The starting design is a 125-residue nanobody, modelled with all three CDR loops against a helical face of its target, an orphan protein from Photobacterium. Every structure and binding effect described here is a computational prediction, not a measurement.

Target: MYKLLYMFLIISFPSFSLSMNNSLDKVKLLKVKQEYENQIHQCQLLENRKLKPINDPWLNTLPLERKKIILNELNNTALQRCVIKKEKDFTYKLMDYTAKTGDKLFLNSWLIFQSALYGESDNLLLTENEQENINRLTALPKYYYPFNIKSVT

Starting nanobody: QVQLVESGGGSVQAGGSLRLSCAASGRTSRIYAMAWFRQAPGKERENVAVIDRFLGLTYYAESVKGRFTISRDNAKNTVYLQMNSLKPEDTAVYYCAADRRVTTGGKLNEDNLYWGQGTQVTVSS

Computed backbone of the complex, before any changes:
Amino acid sequence: MYKLLYMFLIISFPSFSLSMNNSLDKVKLLKVKQEYENQIHQCQLLENRKLKPINDPWLNTLPLERKKIILNELNNTALQRCVIKKEKDFTYKLMDYTAKTGDKLFLNSWLIFQSALYGESDNLLLTENEQENINRLTALPKYYYPFNIKSVT
Amino acid sequence: QVQLVESGGGSVQAGGSLRLSCAASGRTSRIYAMAWFRQAPGKERENVAVIDRFLGLTYYAESVKGRFTISRDNAKNTVYLQMNSLKPEDTAVYYCAADRRVTTGGKLNEDNLYWGQGTQVTVSS
Repeated sequence: MYKLLYMFLIISFPSFSLSMNNSLDKVKLLKVKQEYENQIHQCQLLENRKLKPINDPWLNTLPLERKKIILNELNNTALQRCVIKKEKDFTYKLMDYTAKTGDKLFLNSWLIFQSALYGESDNLLLTENEQENINRLTALPKYYYPFNIKSVT
Repeated sequence: QVQLVESGGGSVQAGGSLRLSCAASGRTSRIYAMAWFRQAPGKERENVAVIDRFLGLTYYAESVKGRFTISRDNAKNTVYLQMNSLKPEDTAVYYCAADRRVTTGGKLNEDNLYWGQGTQVTVSS
């Protein structure tokens, strides 16, 4: 009887094994985070590519200050498109980590970062006409990949 | 445009503590990391601590590990540096910095950072 009760206390070794699994899950998450960060860096380096100045009739009708806002939106769209595959891999692994471990600290950090991105997008106040032209422009080869706004204005 | 405002500097005896704050404002959505740097008289500016915004991972200079803690306040867009067990060697101007370009391993490229004005920390023996 007493040895069986002591053996039940030793059975808490599965808890120790689960703790080791949490450490391995964290390593896997950090590896995917690193791959995502590497992709962001590579996408940002594309801003160094050489482009001709703007020659789009609609863009040329805009005041310079508004043109810069639209170009920044085009560049943000290109950056998002450039990173989205790795971002999906990272966010999937983050959710998987959180579900397996019950550790919410990393997810909470990520949500705060994403909330800042969402809030800034909402402040653009784009007209319907501007949105239609952005949709057209973002698919053109010149604006498909990240670019330096100054080099095209 | 990002503005960074440091506060909390001052004078303290060796062994004491200070807490620095850095409030960020402006277009902060694509800040990937925030950091504290320091520059002592006659020395090059050095990175003291980094916090990434993705997962909240922290990185420290060896000279401050175990004594300094970088943290953030999610509600106030503010980063802190808690400095404990202060030494005369910690005397410096402390700068807050923000990185809109991601680099790996917690290392930052100082040429791409937004900087605060700095706050003086003086540790008397």

Residues are numbered sequentially along each chain, without an antibody numbering scheme. The nanobody's CDR1 runs past the target's F113, L117 and E120. CDR2 sets F54 and L55 into a largely hydrophobic patch, while its D52 forms a salt bridge with target K33. CDR3 lies along target E37, I40 and Q44. Mutations are always in the nanobody, and each variant is built on and compared with the template, the best design so far.

What does Y32→L/V102→S/T104→L do? In CDR1, Y32 rests on target I40 and F113. In CDR3, V102 touches target E37 and I40 and hydrogen-bonds through its backbone to Q44, while T104 grazes N38.

Prediction: Binding is greatly reduced, and no reliable pose emerges. Lost nonpolar surface around target I40 may matter, but the three mutations cannot be separated.

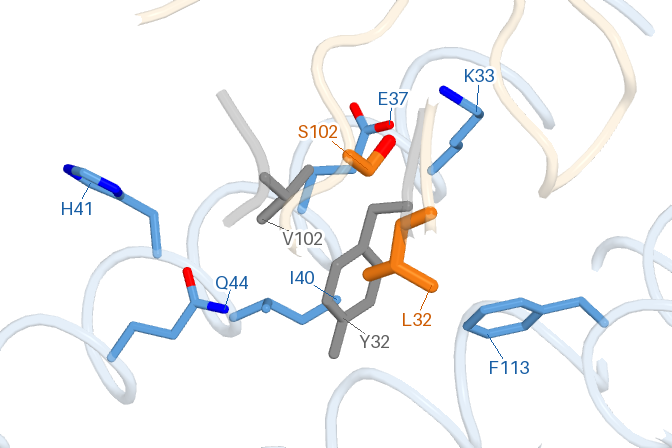
V102→S and Y32→L overlaid on the template's pose near target E37, I40 and F113, with old side chains gray, new ones orange and target residues blue. Each close-up shows one of several predicted models, with close polar atoms joined by dashes; the discussion ignores those that don't recur across predictions.

How does T104→I fare alone, at that glancing contact with target N38?

Prediction: Affinity falls sharply, with no dependable placement on the target. Threonine's faint contact does not explain so large an effect.

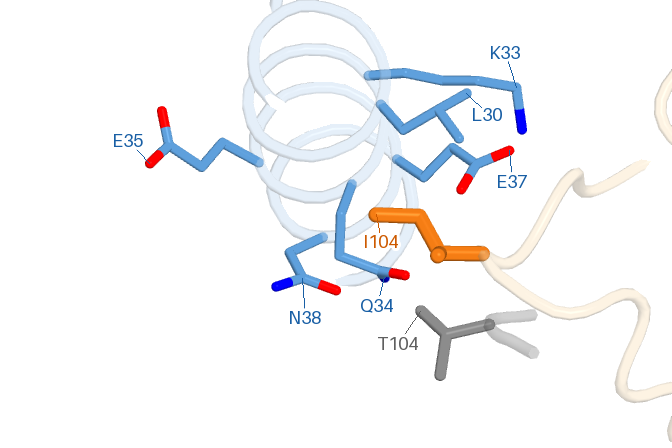
T104→I overlaid on the template's pose near target Q34, E37 and N38.

What about R27→S/L55→V/G105→S? CDR1's R27 leans on target E120, CDR2's L55 nestles among L29, K33, F90 and F106, and CDR3's G105 has no lasting contact.

Prediction: The trio is very harmful and leaves the pose uncertain. Valine may be too short for the L55 pocket, though either other mutation could contribute.

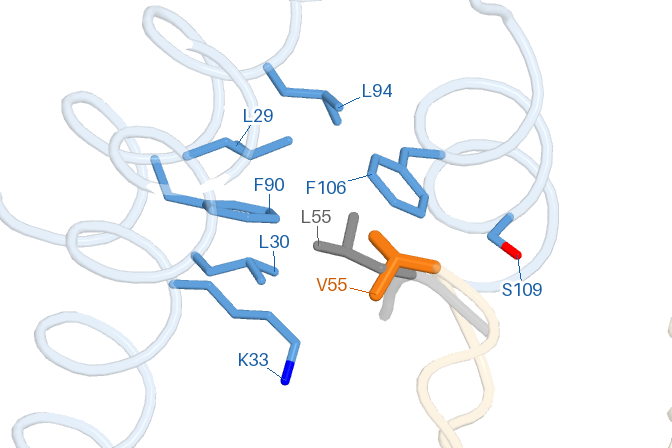
L55→V overlaid on the template's pose among target L29, K33, F90 and F106.

What happens with I31→A, which trims a CDR1 side chain that only brushes target F113?

Prediction: The variant binds far more weakly and finds no convincing pose. With so little direct contact to lose, isoleucine's role may be to support the loop.

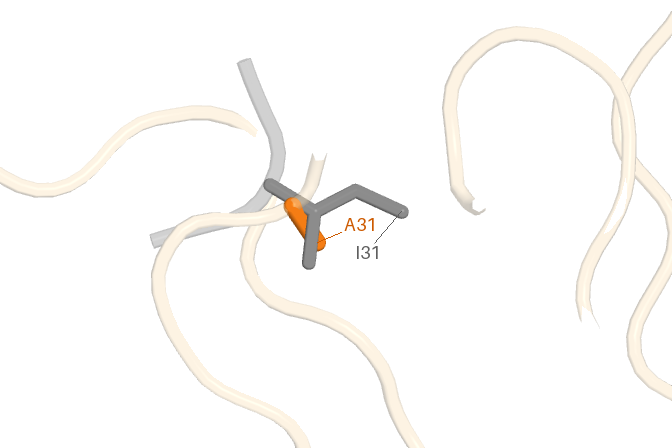
I31→A overlaid on the template's pose, with no target residue close enough to draw.

How does L55→E play out, putting an acid where leucine meets target L29, K33, F90 and F106?

Prediction: Binding is severely diminished, with no trustworthy pose. Although target K33 offers a positive charge, burying a carboxylate among nonpolar groups probably costs too much.

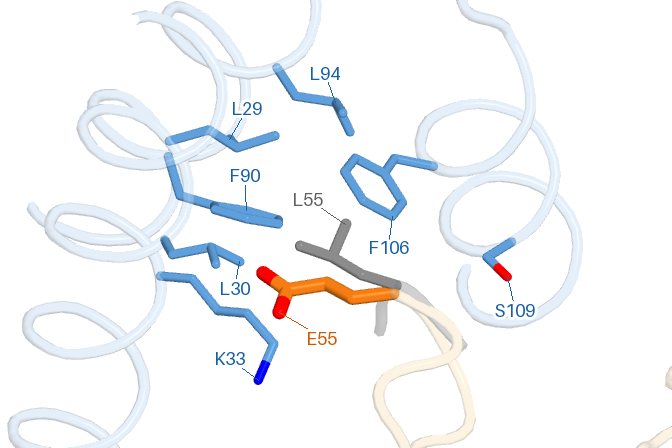
L55→E overlaid on the template's pose among target L29, K33, F90 and F106.

And L57→V, shortening the CDR2 residue that lies against target K33 and F106?

Prediction: Affinity drops steeply, and the model cannot place the nanobody with confidence. Valine is also hydrophobic, but it branches closer to the backbone and may fall short of target F106.

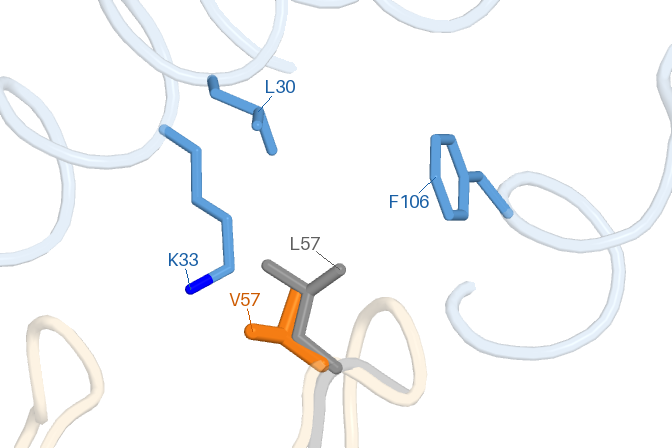
L57→V overlaid on the template's pose beside target L30, K33 and F106.

What comes of R101→F/V102→I/T104→P in CDR3? R101 touches target Q44 and forms a salt bridge with E47, V102 meets E37, I40 and Q44, and T104 skims N38.

Prediction: Binding improves, and this variant becomes the template. F101 gives up the salt bridge and lies against target H41 and Q44. I102 keeps valine's contacts and adds a backbone hydrogen bond to H41, which P104 also touches. Elsewhere, the nanobody's R30 reaches target L79 and its L55 reaches L94. Closer packing around H41 plausibly helps, perhaps with proline stiffening the loop, but no single mutation can take the credit.

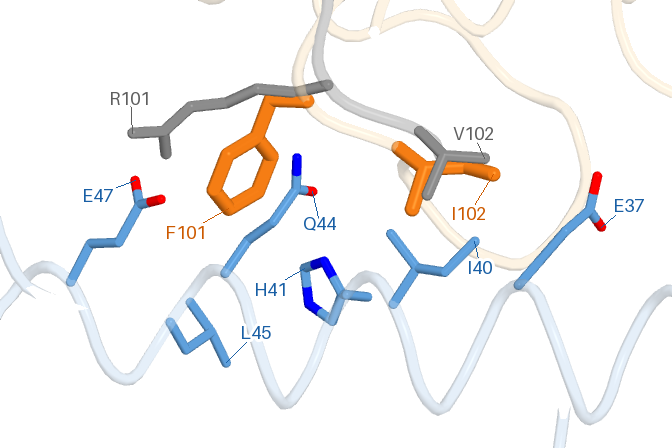
V102→I and R101→F beside target E37, I40, H41, Q44 and E47.

What is the effect of R100→T, at a CDR3 position whose backbone hydrogen-bonds to target Q44?

Prediction: Affinity rises, and T100 joins the template. The backbone bond persists, so the contacts do not explain the gain. A compact side chain may suit the loop's shape better.

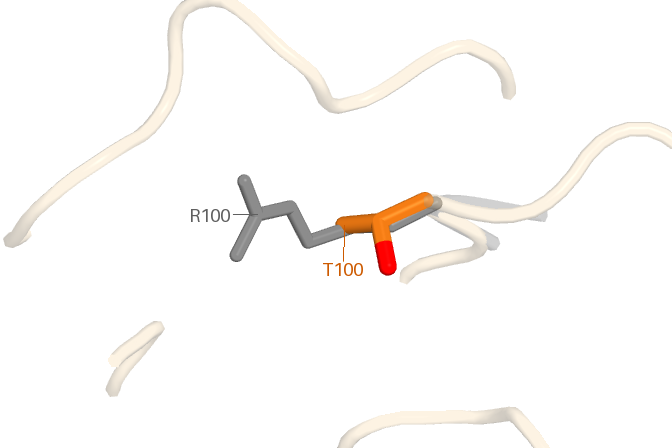
R100→T, with no target residue close enough to draw.

How does L55→R compare, now that this leucine touches target L94 as well as L29, K33, F90 and F106?

Prediction: The mutation is highly harmful, and no credible pose is found. As glutamate fares badly too, the pocket seems to reject charge of either sign.

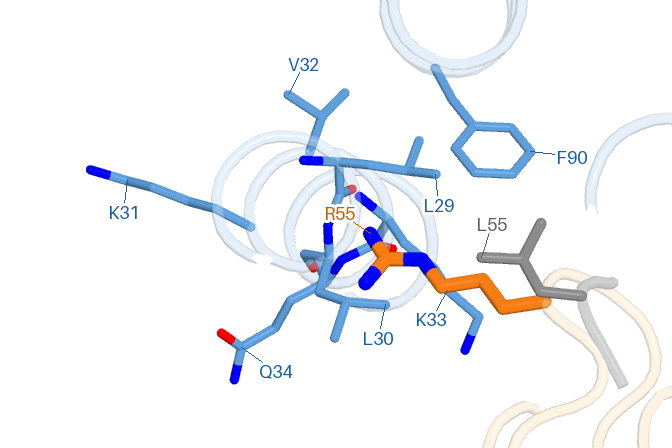
L55→R overlaid on the template's pose near target L29, K33 and F90.

What follows from R30→H in CDR1, where arginine currently forms a salt bridge with target E47 and rests on L79?

Prediction: The variant binds more weakly. H30 still touches L79, but the salt bridge goes, as do hydrogen bonds from nanobody R27 to target N72 and from nanobody S29 to target E120. The shorter side chain may let CDR1 shift.

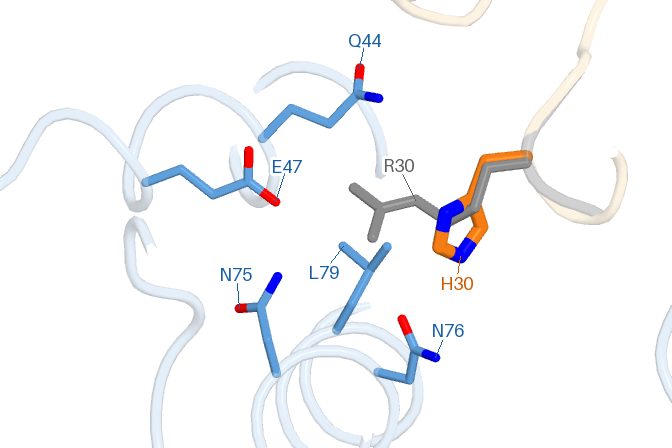
R30→H near target E47, N76 and L79.

How about L55→M, a flexible, sulfur-bearing replacement in the pocket lined by target L29, F90, L94 and F106?

Prediction: Binding is essentially unchanged, and the template keeps leucine. M55 trades target L94 for L30, while neighboring F54 loses a backbone hydrogen bond to target S109. A nonpolar side chain of similar size appears sufficient.

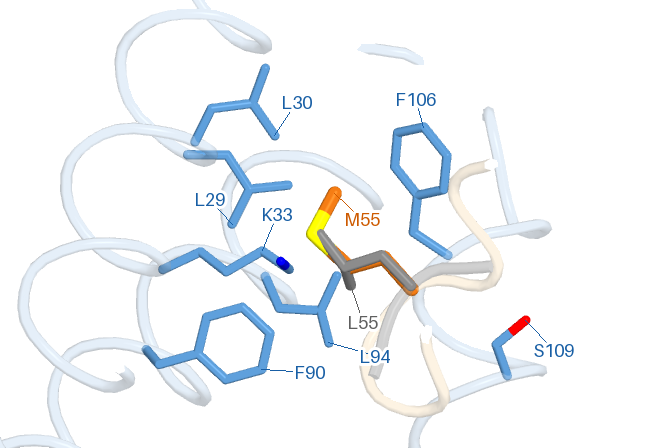
L55→M among target L29, L30, F90, L94 and F106.

What does S29→T/I31→F/L55→Q bring? In CDR1, S29 touches target L117 and hydrogen-bonds to E120, and I31 grazes F113. L55 fills its hydrophobic pocket.

Prediction: Binding is much reduced, with no reliable pose. A polar amide at 55 is a reasonable suspect, although the larger CDR1 residues could also be responsible.

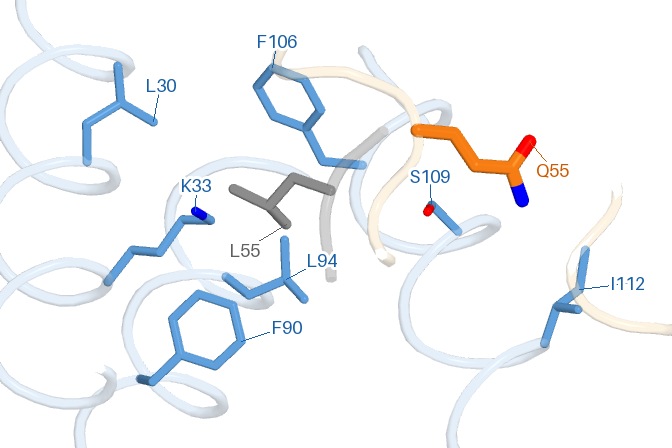
L55→Q overlaid on the template's pose near target F90, L94 and F106.

What of I31→L, which moves the branch point of the side chain that brushes target F113?

Prediction: The swap is harmless but offers no clear gain, so I31 stays. Leucine makes the same faint contact. Set beside the alanine result, this suggests that aliphatic bulk matters here more than exact shape.

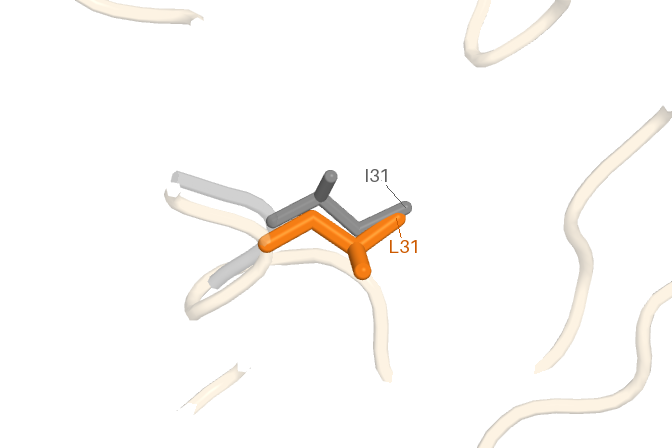
I31→L, with no target residue close enough to draw.

Where does L57→N lead, replacing the leucine on target F106 with a polar residue of similar size?

Prediction: Affinity falls a long way. N57 only skims target L30 and F106, and nanobody F54 loses its backbone hydrogen bonds to target S109 and W110. Weaker packing at 57 may unseat CDR2.

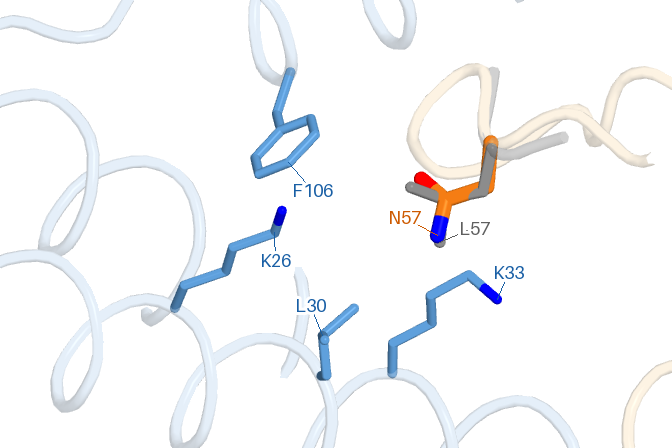
L57→N near target L30, K33 and F106.

And L57→F, offering target F106 an aromatic partner in place of leucine?

Prediction: This too greatly diminishes binding. F57 does press against target L30 and F106, but nanobody F54 loses its backbone bond to W110 and L55 loses touch with L94. The ring probably displaces the loop. Together with valine and asparagine, it points to a need for leucine's particular shape.

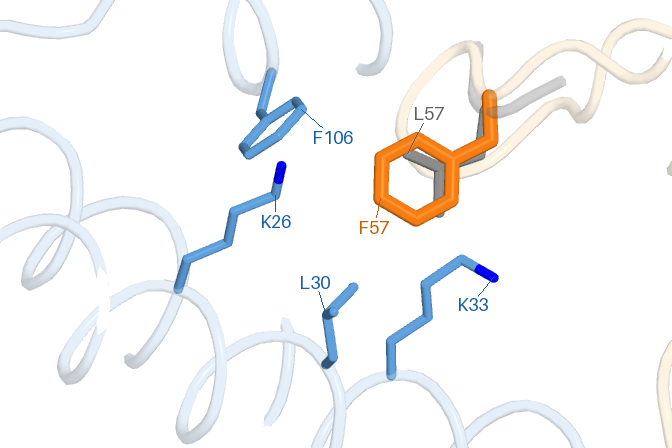
L57→F near target L30, K33 and F106.

How does G26→Y/Y32→Q/L55→V turn out? CDR1's G26 hardly touches target E120, Y32 covers I40 and F113, and L55 sits among L29, F90, L94 and F106.

Prediction: The combination is very harmful, and its pose is unreliable. It shrinks two hydrophobic contacts and removes a flexible glycine, any of which might be the cause.

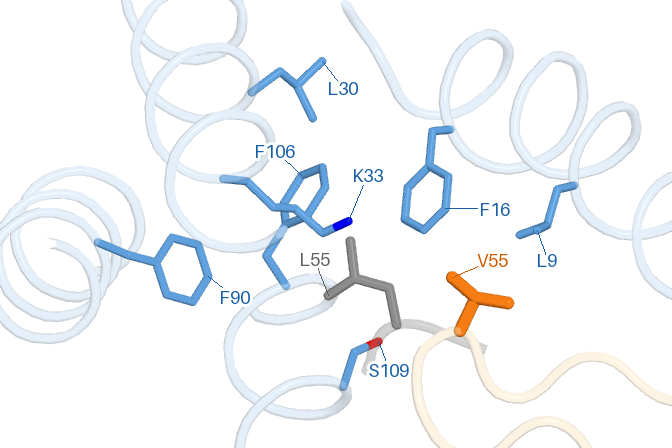
L55→V near target L30, K33, F90 and F106.

What results from R30→S, putting a small polar residue where arginine reaches target E47 and L79?

Prediction: Binding is drastically reduced, and no pose is convincing. Serine fares worse than histidine, suggesting that CDR1 depends on a long side chain here.

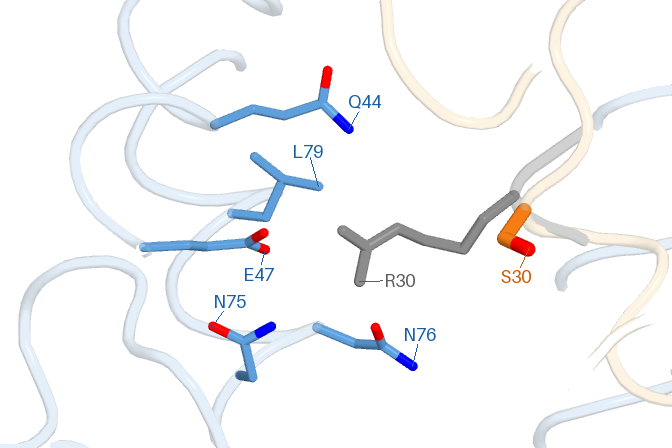
R30→S overlaid on the template's pose near target E47, N76 and L79.

What does R53→N do in CDR2, where arginine lies against target F113?

Prediction: The variant binds more tightly and becomes the template. N53 itself only brushes target S109 and F113. In CDR1, however, R27 gains a hydrogen bond to target N76 and a salt bridge with E120, while R30 gains contact with L117 and gives up its E47 salt bridge. The benefit may be indirect, with the smaller residue letting CDR1 settle differently.

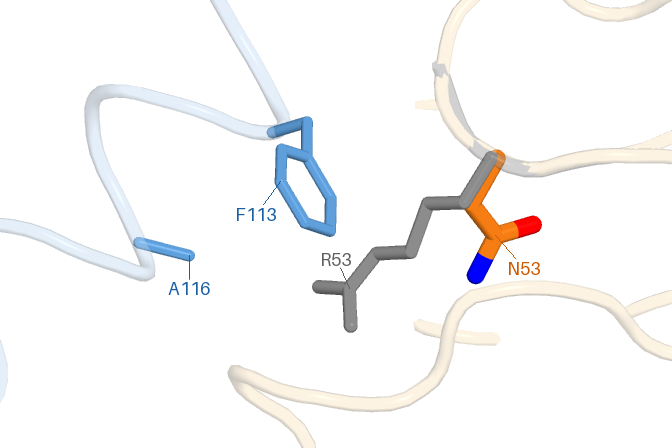
R53→N near target F113 and A116.

That variant is the best overall, carrying R53→N/R100→T/R101→F/V102→I/T104→P. It is predicted to bind far more tightly than the starting design, with a confidently modelled interface.

Final nanobody: QVQLVESGGGSVQAGGSLRLSCAASGRTSRIYAMAWFRQAPGKERENVAVIDNFLGLTYYAESVKGRFTISRDNAKNTVYLQMNSLKPEDTAVYYCAADTFITPGGKLNEDNLYWGQGTQVTVSS

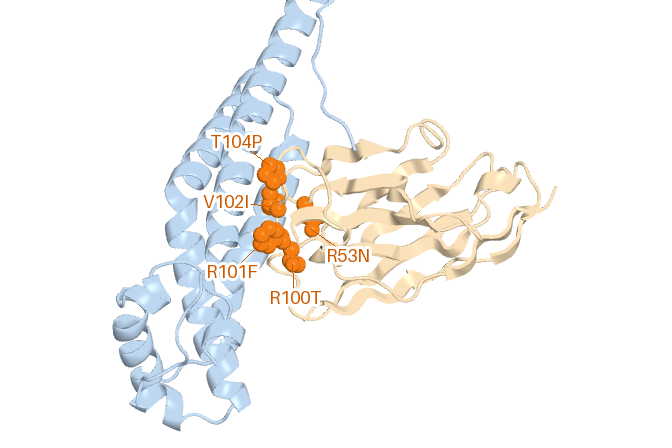
The whole final complex, with the target pale blue, the nanobody pale orange and side chains that differ from the start as orange spheres.

For this target, the predictions favor a closely fitted hydrophobic CDR2. The nanobody's F54, never mutated here, lies among target Y36, I40, W110 and F113, with D52 pairing with target K33 nearby. Position 55 suits leucine or methionine against target L29, F90 and F106, and charge there is best avoided. Position 57 prefers leucine to the shorter, polar and aromatic alternatives tried, while 53 does better with asparagine than arginine.

In CDR1, the predictions favor a long arginine at 30, reaching target N76, L79 and L117, and isoleucine or leucine at 31. Cutting either down to a small residue is costly. Y32 on target I40 and F113, and R27 and S29 at target E120, are sensible to keep, though none was mutated alone.

In CDR3, they favor threonine at 100 and the nonpolar set F101, I102 and P104 around target I40, H41 and Q44, with backbone hydrogen bonds to the last two. Isoleucine at 104 fares badly in the starting loop. Salt bridges to target E47 appear dispensable, since two of the predicted improvements each give one up.